A glutamate on a strand of the target, a bacterial DUF4372 domain-containing protein, marks the site recognized by this antibody Fv. Beside it lie a loop with adjacent glycines and a hydrophobic helical surface flanked by aspartates. All structures here are computer models, and every effect on binding is predicted from them rather than measured.

Target sequence: MIMPTKHTHFSESLLGFGGYLLKMINSKRTVDSLWNEYQKDLSRKNYTAKHNFDNFLLTLVFLHSVGAIEERGGGVVKCS

Starting Fv: VH: EVTLKESGPALVKPTQTLTLTCTFSGFSKLQAHLAKGWIRQPPGKALEWLANIWVFGTKDYNPSLKNRLTISKDTSKNQVVLTMTNMDPVDTATYYCARIFKRAFDVWGQGTMVTVSS VL: DIQMTQSPSSLSASVGDRVTITCLASEDIDKYLAWYQQKPGKAPKLLIYAASSLESGVPSRFSGSGSGTDYTLTISSLQPEDFATYYCQQSYSDLFTFGGGTKVEIK

Folding the sequences together gives this model.
Amino acid sequence: MIMPTKHTHFSESLLGFGGYLLKMINSKRTVDSLWNEYQKDLSRKNYTAKHNFDNFLLTLVFLHSVGAIEERGGGVVKCS
Amino acid sequence: EVTLKESGPALVKPTQTLTLTCTFSGFSKLQAHLAKGWIRQPPGKALEWLANIWVFGTKDYNPSLKNRLTISKDTSKNQVVLTMTNMDPVDTATYYCARIFKRAFDVWGQGTMVTVSS
Amino acid sequence: DIQMTQSPSSLSASVGDRVTITCLASEDIDKYLAWYQQKPGKAPKLLIYAASSLESGVPSRFSGSGSGTDYTLTISSLQPEDFATYYCQQSYSDLFTFGGGTKVEIK
């Protein structure tokens, strides 16, 4: 389980990032559109945790492995 | 420094099955999950999309070739494999693999020429 | 599936000319369009993604524009190295399609 440590803000943890990304997945979203929206939120300071693209992919792999999202063609959807 | 390289037979007889392997390097292990596609180009003709394999293994195929194509990946080997059944001389083409990023083919292999002939 | 009609199929131009290539999609593709350059014997190279975004390392004389069904690649001042075949490609659908190509030749 990817958990925040006492030296890591929750928004900086991959679990916190996963929660943020799940909120972004209201309908089918391409991986690229999610990344672009995160970059917009980061630049607008609507979300402040900095993650590189590898951490973004790791977070998506985690969400997929726990059944929180599934792939639909070139995009992802939230599982109900 | 990200590279893709196609490998497979240069010559295939009609009715045989073609298997092409795309090997990629210079990726992080996580970036090896990025989607890949196959494209072909008959000599002197336009590019034709064949198939994509998406981040989590979902696949999409050119509808006109769907019953002849199979795409798979092995992320641990950094490989994507395309299989095309019942080859015909009209399938003679250069076959490319490419990475999909931002819904475009941003990195291409150099291509491999496949001739289908008796 | 979404058909891409590219025009012209070929054109002749001189160094320094402004060159315009168009792609017409059979339905609204919401700027999910890429442009590629291909020289003889070489793999295609990405120039433009998302209709107007310039790929890293591509000269600024290349630009893309358009929306809905109508898209344009412009070369503002043609250089000797720009004589090539150009392809558009839609990625709105998960079933990608290419245009028929435009060959740009020296006059």

Numbering runs sequentially along each chain, not by an antibody scheme. Antibody residues are labelled heavy or light, and all others belong to the target.

At the start, CDR-H2 hydrogen-bonds to Glu71 through the backbone of heavy Val55 to Thr58, while heavy Phe56 rests against Leu60, Val61, His64, Glu71 and Val76. CDR-H1 covers the helix around Asp54 and Leu57, and CDR-H3 reaches Thr30, Asp32 and Phe53. Light Asp94 pairs with Lys28 beside Gly73 and Gly74. Each step alters the working design, the best so far, and is compared with it.

Step 1 makes heavy S28W/W54Q/D60L, and predicted affinity falls sharply. Beforehand, heavy Ser28 hydrogen-bonds to Asp54, heavy Trp54 lies across Glu71, Gly73 and Gly74, and heavy Asp60 grazes Gly73. The variant cannot be placed reliably, so its contacts are unknown. Losing a broad ring over the glycines is a plausible cost, though the changes are not separated. The starting Fv remains the working design.

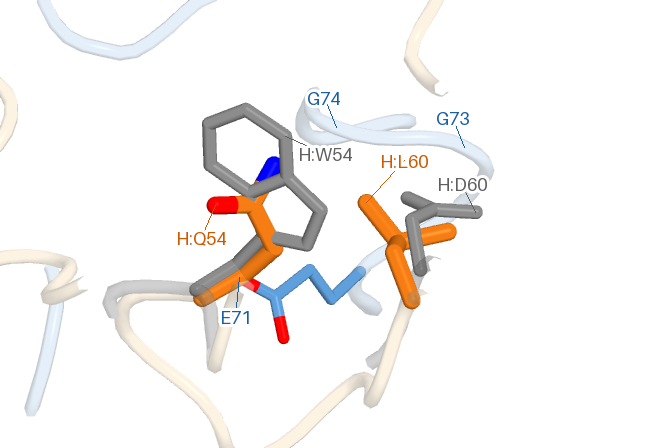
Heavy W54Q/D60L near Glu71, Gly73 and Gly74, with old side chains in gray, new ones in orange and target residues in blue. Each close-up shows one of several predicted models, with close polar atoms joined by dashes; the text counts only contacts that most of the models share.

With heavy Q31A in step 2, predicted affinity falls. The glutamine hydrogen-bonds to Asp54, whereas alanine makes no lasting contact. Heavy Ser28 also loses its bond to Asp54, and heavy Leu34 its packing against Phe53. The amide probably helps seat CDR-H1 on the helix, and glutamine stays.

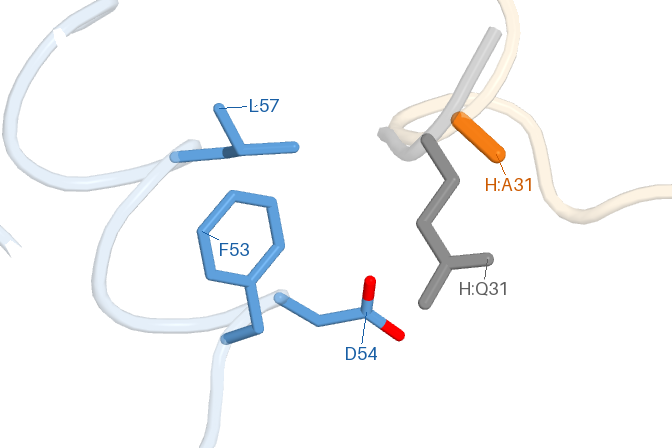
Heavy Q31A with target Phe53, Asp54 and Leu57.

Step 3, light L95T, lowers predicted affinity. Neither residue at this CDR-L3 position touches the target steadily, so the contacts offer no explanation. An indirect effect on loop shape is possible. The change is dropped.

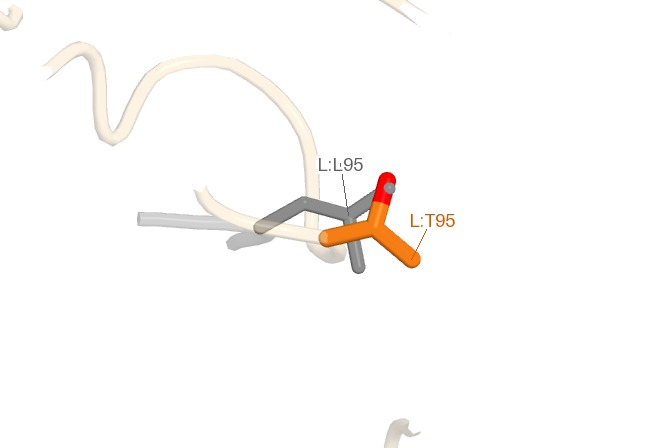
Light L95T, with no target residue near enough to be drawn.

Heavy W54S/V55H follows in step 4, and predicted affinity falls steeply. Serine removes the ring that covers the glycine loop, while histidine puts a bulkier, polar group where the backbone of heavy Val55 bonds to Glu71. Either could unsettle CDR-H2, but no trustworthy model of the complex emerges. Neither is kept.

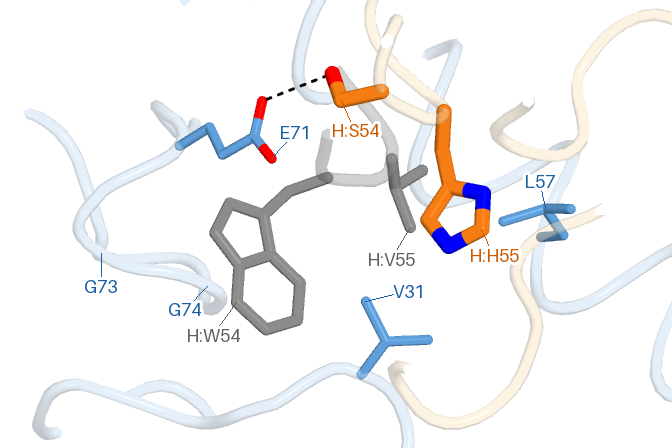
Heavy W54S/V55H with target Val31, Leu57, Glu71, Gly73 and Gly74.

In step 5, heavy T58R/R103S brings a fall in predicted affinity. Heavy Thr58 hydrogen-bonds to Glu71 and packs against it and Gly73; arginine only brushes Glu71, despite its complementary charge. Heavy Ser103 lacks the former backbone bond to Asp32 and scarcely reaches Thr30. Although heavy Phe101 gains contact with Asp32, heavy Gly57 releases Glu71, and light Asp94 loses its bonds to Lys28 and Gly74. The disturbance seems to spread through the polar network, and the pair is discarded.

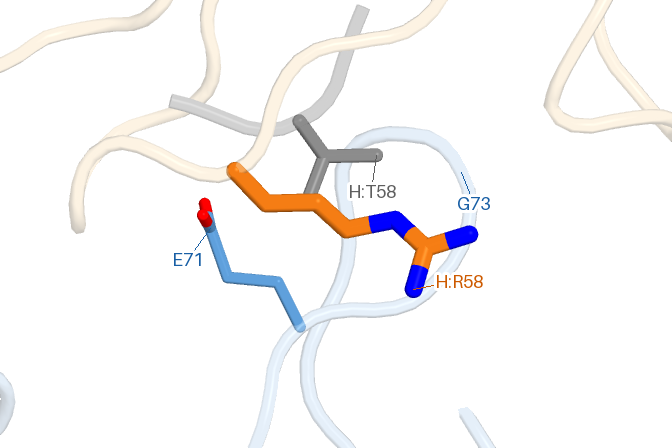
Heavy T58R beside target Glu71 and Gly73.

Step 6 makes heavy T58S/D60T/K102R, and predicted affinity rises. Heavy Ser58 keeps the packing and the backbone bond to Glu71, but trades threonine's side-chain bond to that residue for one to the Gly73 backbone. Heavy Thr60, like the aspartate, only skims Gly73. Heavy Arg102 packs against Asp32 where lysine made a backbone bond, and heavy Ser28 lets go of Asp54. A better fit at the glycine loop or at Asp32 may be responsible, but no single change can be credited. All three enter the working design.

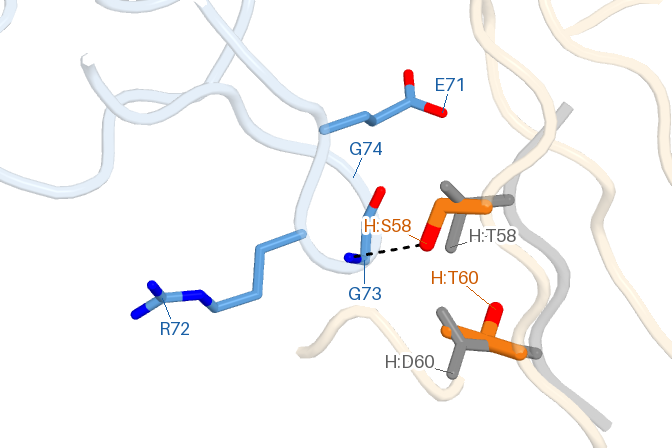
Heavy T58S/D60T along the target segment from Glu71 to Gly74.

After heavy H33N/W54Y in step 7, predicted affinity falls markedly. Heavy His33 lies against Val61, a contact asparagine does not maintain. Heavy Tyr54 still covers the glycines but no longer Glu71. Heavy Phe56 leaves Val76, while heavy Ser58 gains a bond to Glu71. Reduced packing may explain the result, with either change contributing, and both are set aside.

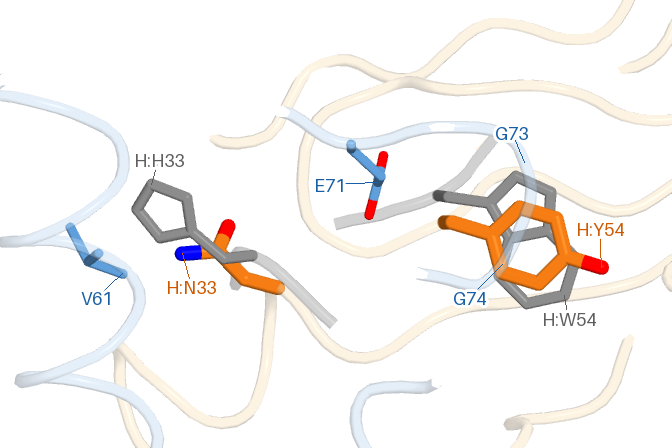
Heavy H33N/W54Y with target Val61, Glu71, Gly73 and Gly74.

Step 8 introduces heavy F56Y/R102N, with a large fall in predicted affinity. Tyrosine adds a hydroxyl to a ring lodged against Leu60 and Val61, where burying a polar group could be costly. Asparagine shortens the side chain that met Asp32 and removes its charge. The binding geometry is too uncertain to check either idea, and the working design stands.

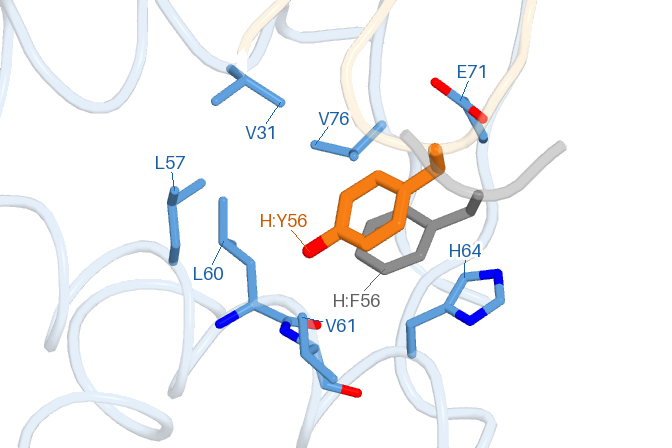
Heavy F56Y among target residues including Leu60, Val61, His64 and Glu71.

Under heavy L34I, in step 9, predicted affinity falls. The leucine now makes only glancing contact with Phe53 and Leu57, while isoleucine packs against Leu57. That closer contact does not account for the loss, although branching nearer the backbone might strain CDR-H1. Leucine is retained.

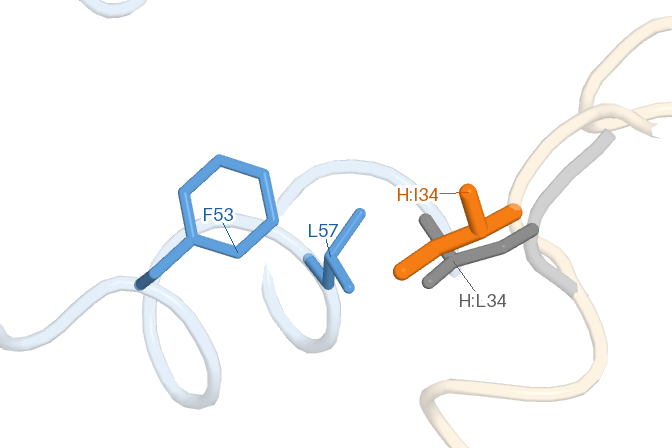
Heavy L34I facing target Phe53 and Leu57.

Step 10 combines heavy L30G/F56Y, and predicted affinity falls far below that of the working design. Heavy Leu30 nestles against Asp54, Leu57 and Leu58, and glycine has no side chain to fill that space. No dependable bound arrangement is found. Heavy Tyr56 is shared with step 8, which casts suspicion on its hydroxyl without isolating it. Both changes are rejected.

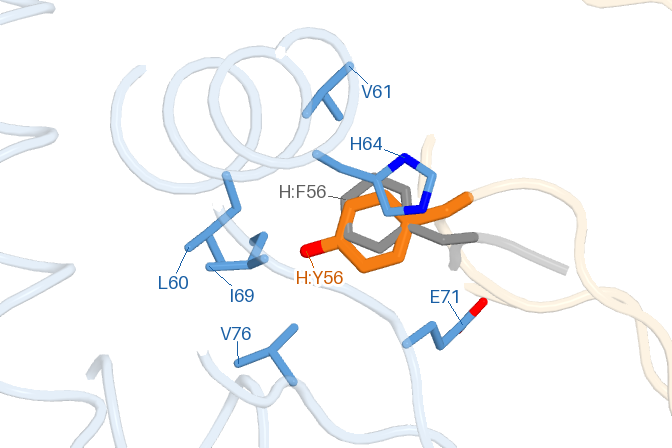
Heavy F56Y with target Leu60, Val61, His64, Ile69, Glu71 and Val76.

Heavy L30F/F101R and light D94Y make up step 11, in which predicted affinity falls sharply. Heavy Phe30 keeps contact with Leu57 and Leu58 but not Asp54. Heavy Arg101 gives up packing against Phe53 for a salt bridge to Asp32. Light Tyr94 spreads over Lys28, Thr30 and the glycines, without aspartate's salt bridge or its bond to Gly74. Heavy Val55 also reaches Val31, and heavy Ser58 adds bonds to Glu71 and Gly74. These gains apparently cannot replace the original pairings, and none of the changes is kept.

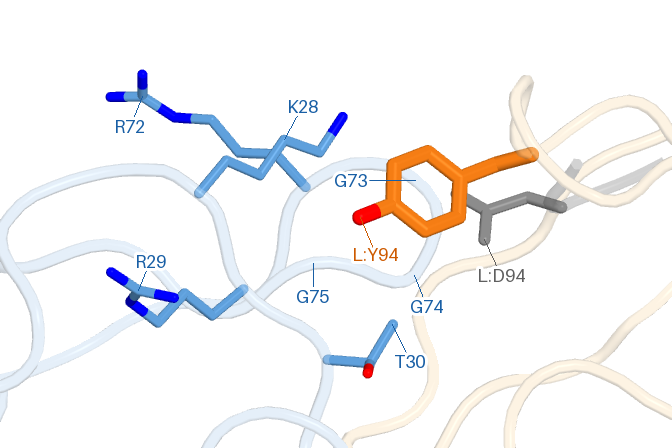
Light D94Y near target Lys28 to Thr30 and Arg72 to Gly75.

Step 12 joins heavy G57Y/R103F to light D94S, and the fall in predicted affinity is large. Heavy Tyr57 preserves the backbone bond to Glu71. Heavy Phe103 keeps its own to Asp32, while its packing moves from Thr30 to Asp32, Ser33 and Asn36. Light Ser94 bonds to the Gly73 backbone instead of holding Lys28 and Gly74. Heavy Trp54 and heavy Ser58 both leave Gly73, though the serine bonds to Gly74 and heavy Val55 meets Val31. The lost charge pair and shifted loop contacts are plausible causes, and the working design is unchanged.

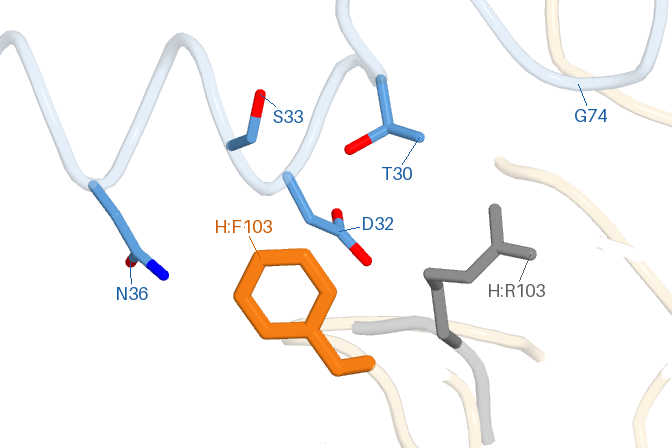
Heavy R103F with target Thr30, Asp32, Ser33, Asn36 and Gly74.

For heavy S58T with light D94E, step 13, predicted affinity falls steeply. Both original residues touch Gly73, and each replacement adds a carbon there. The complex cannot be modelled with confidence. Because the starting design accommodates threonine, the longer glutamate may be the greater problem, perhaps unable to meet Lys28 and Gly74 together. Neither change is adopted.

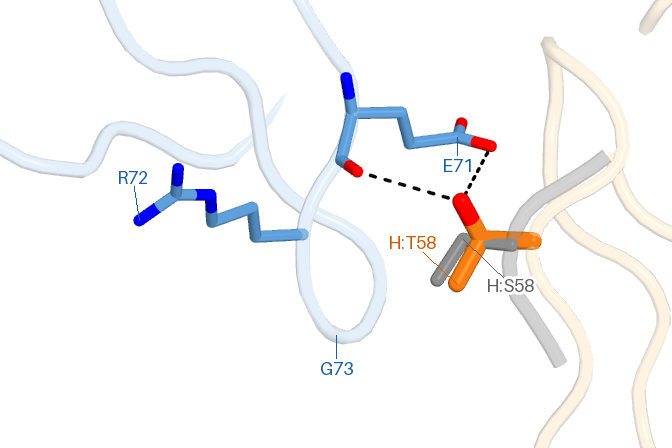
Heavy S58T beside target Glu71, Arg72 and Gly73.

Step 14 makes light D94S alone, and predicted affinity falls a long way. Serine still touches Gly73 but forms neither the Lys28 salt bridge nor the bond to the Gly74 backbone. Heavy Ser58 also moves off Gly73 and adds a bond to Glu71. This isolated change suggests that the short carboxylate both anchors the light chain and helps organize the neighboring heavy-chain contacts. Aspartate stays.

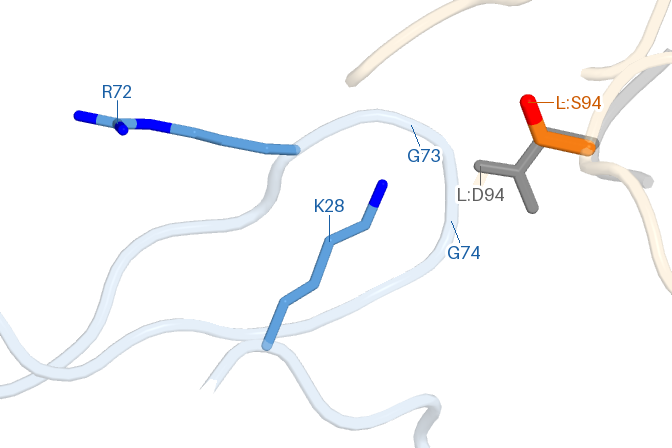
Light D94S with target Lys28, Arg72, Gly73 and Gly74.

With heavy V55L in step 15, predicted affinity rises. Both residues make the same backbone bond to Glu71, so the contacts do not explain the gain. The longer leucine may better occupy the hydrophobic space near Val31, Leu57 and Leu60. It is carried forward.

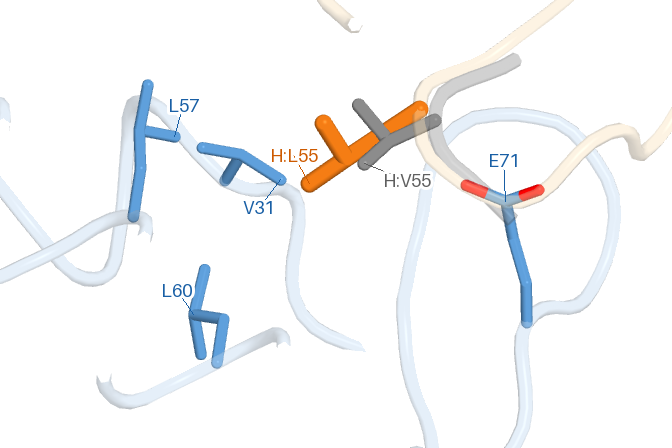
Heavy V55L among target Val31, Leu57, Leu60 and Glu71.

Heavy L55V/R103L, in step 16, sends predicted affinity sharply down. The first change undoes the preceding gain. The second replaces an arginine that lies against Thr30 and Asp32 and bonds to the latter through its backbone. Leucine probably suits that polar patch less well, but the variant has no reliable placement and the effects are not separable. Both are discarded.

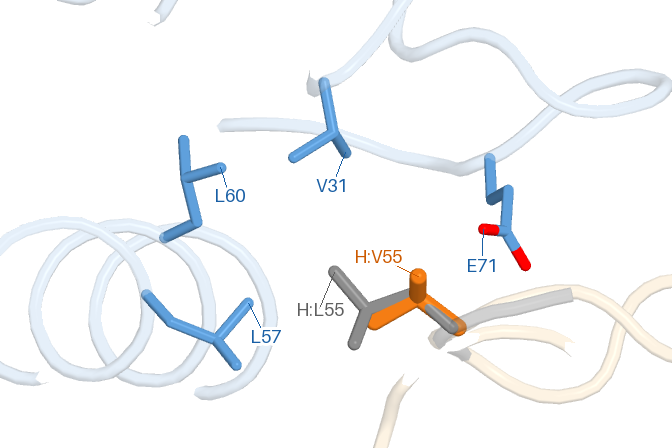
Heavy L55V among target Val31, Leu57, Leu60 and Glu71.

Step 17 introduces heavy H33R/A104R, and predicted affinity rises. Heavy His33 has no stable contact at this stage, whereas arginine lies against Val61. Heavy position 104 makes no steady contact with either side chain. Nearby, however, heavy Arg102 gains a salt bridge to Asp32, packing against Trp35 and a hydrogen bond to Asn36, while heavy Phe56 loses Val76. A repositioned CDR-H3 may underlie the gain, though neither change is tested alone. Both are kept.

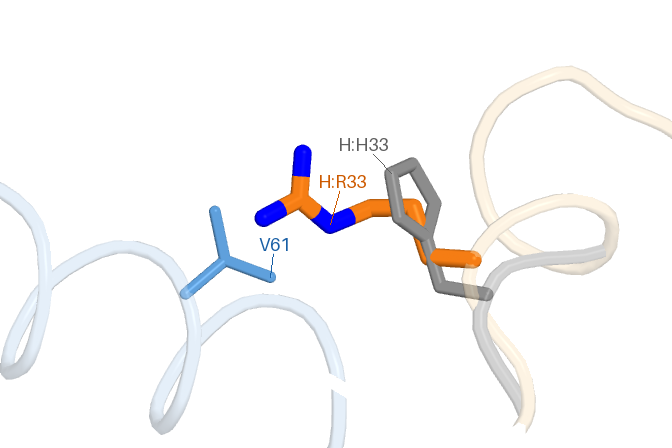
Heavy H33R next to target Val61.

The best design overall is that of step 17. It carries heavy H33R/V55L/T58S/D60T/K102R/A104R with an unaltered light chain. Its interface is modelled with confidence, and its predicted affinity is far above that of the start.

Final Fv: VH: EVTLKESGPALVKPTQTLTLTCTFSGFSKLQARLAKGWIRQPPGKALEWLANIWLFGSKTYNPSLKNRLTISKDTSKNQVVLTMTNMDPVDTATYYCARIFRRRFDVWGQGTMVTVSS VL: DIQMTQSPSSLSASVGDRVTITCLASEDIDKYLAWYQQKPGKAPKLLIYAASSLESGVPSRFSGSGSGTDYTLTISSLQPEDFATYYCQQSYSDLFTFGGGTKVEIK

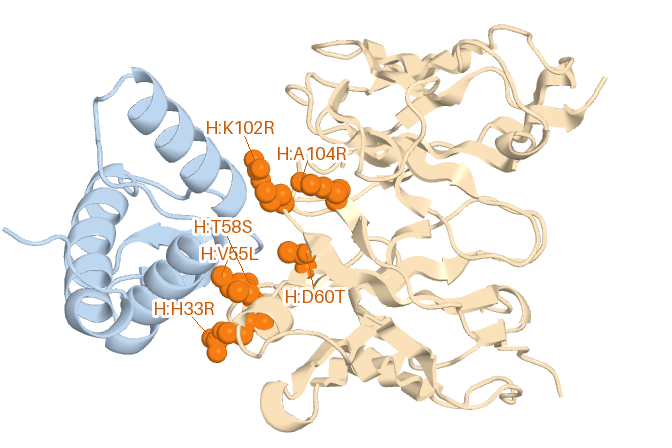
The whole final complex, with the target in pale blue, the Fv in pale orange and side chains that differ from the start as orange spheres.

Against this target, the predictions favor a CDR-H2 backbone that hydrogen-bonds to Glu71, with hydrophobic side chains around it: heavy Trp54 over the glycines, heavy Leu55 against Leu57, and heavy Phe56 against Leu60, Val61 and His64. Along the same helix they favor heavy Leu30, Leu34 and Phe101 for packing, with the amide of heavy Gln31 for Asp54. The polar edges suit a small hydroxyl at heavy 58, a short acid at light 94 linking Lys28 to Gly74, and arginines at heavy 102 and 103 around Asp32, which light Tyr32 also bonds. Arginines at heavy 33 and 104 are favored as a pair.

Of these preferences, those at heavy 31, 34 and 55 and light 94 rest on single changes, as does keeping light Leu95; the others are less certain. The predictions argue against removing the light 94 carboxylate or the heavy 31 amide and, more tentatively, against shrinking heavy Trp54, adding a hydroxyl to heavy Phe56 or replacing heavy Arg103 with an uncharged residue.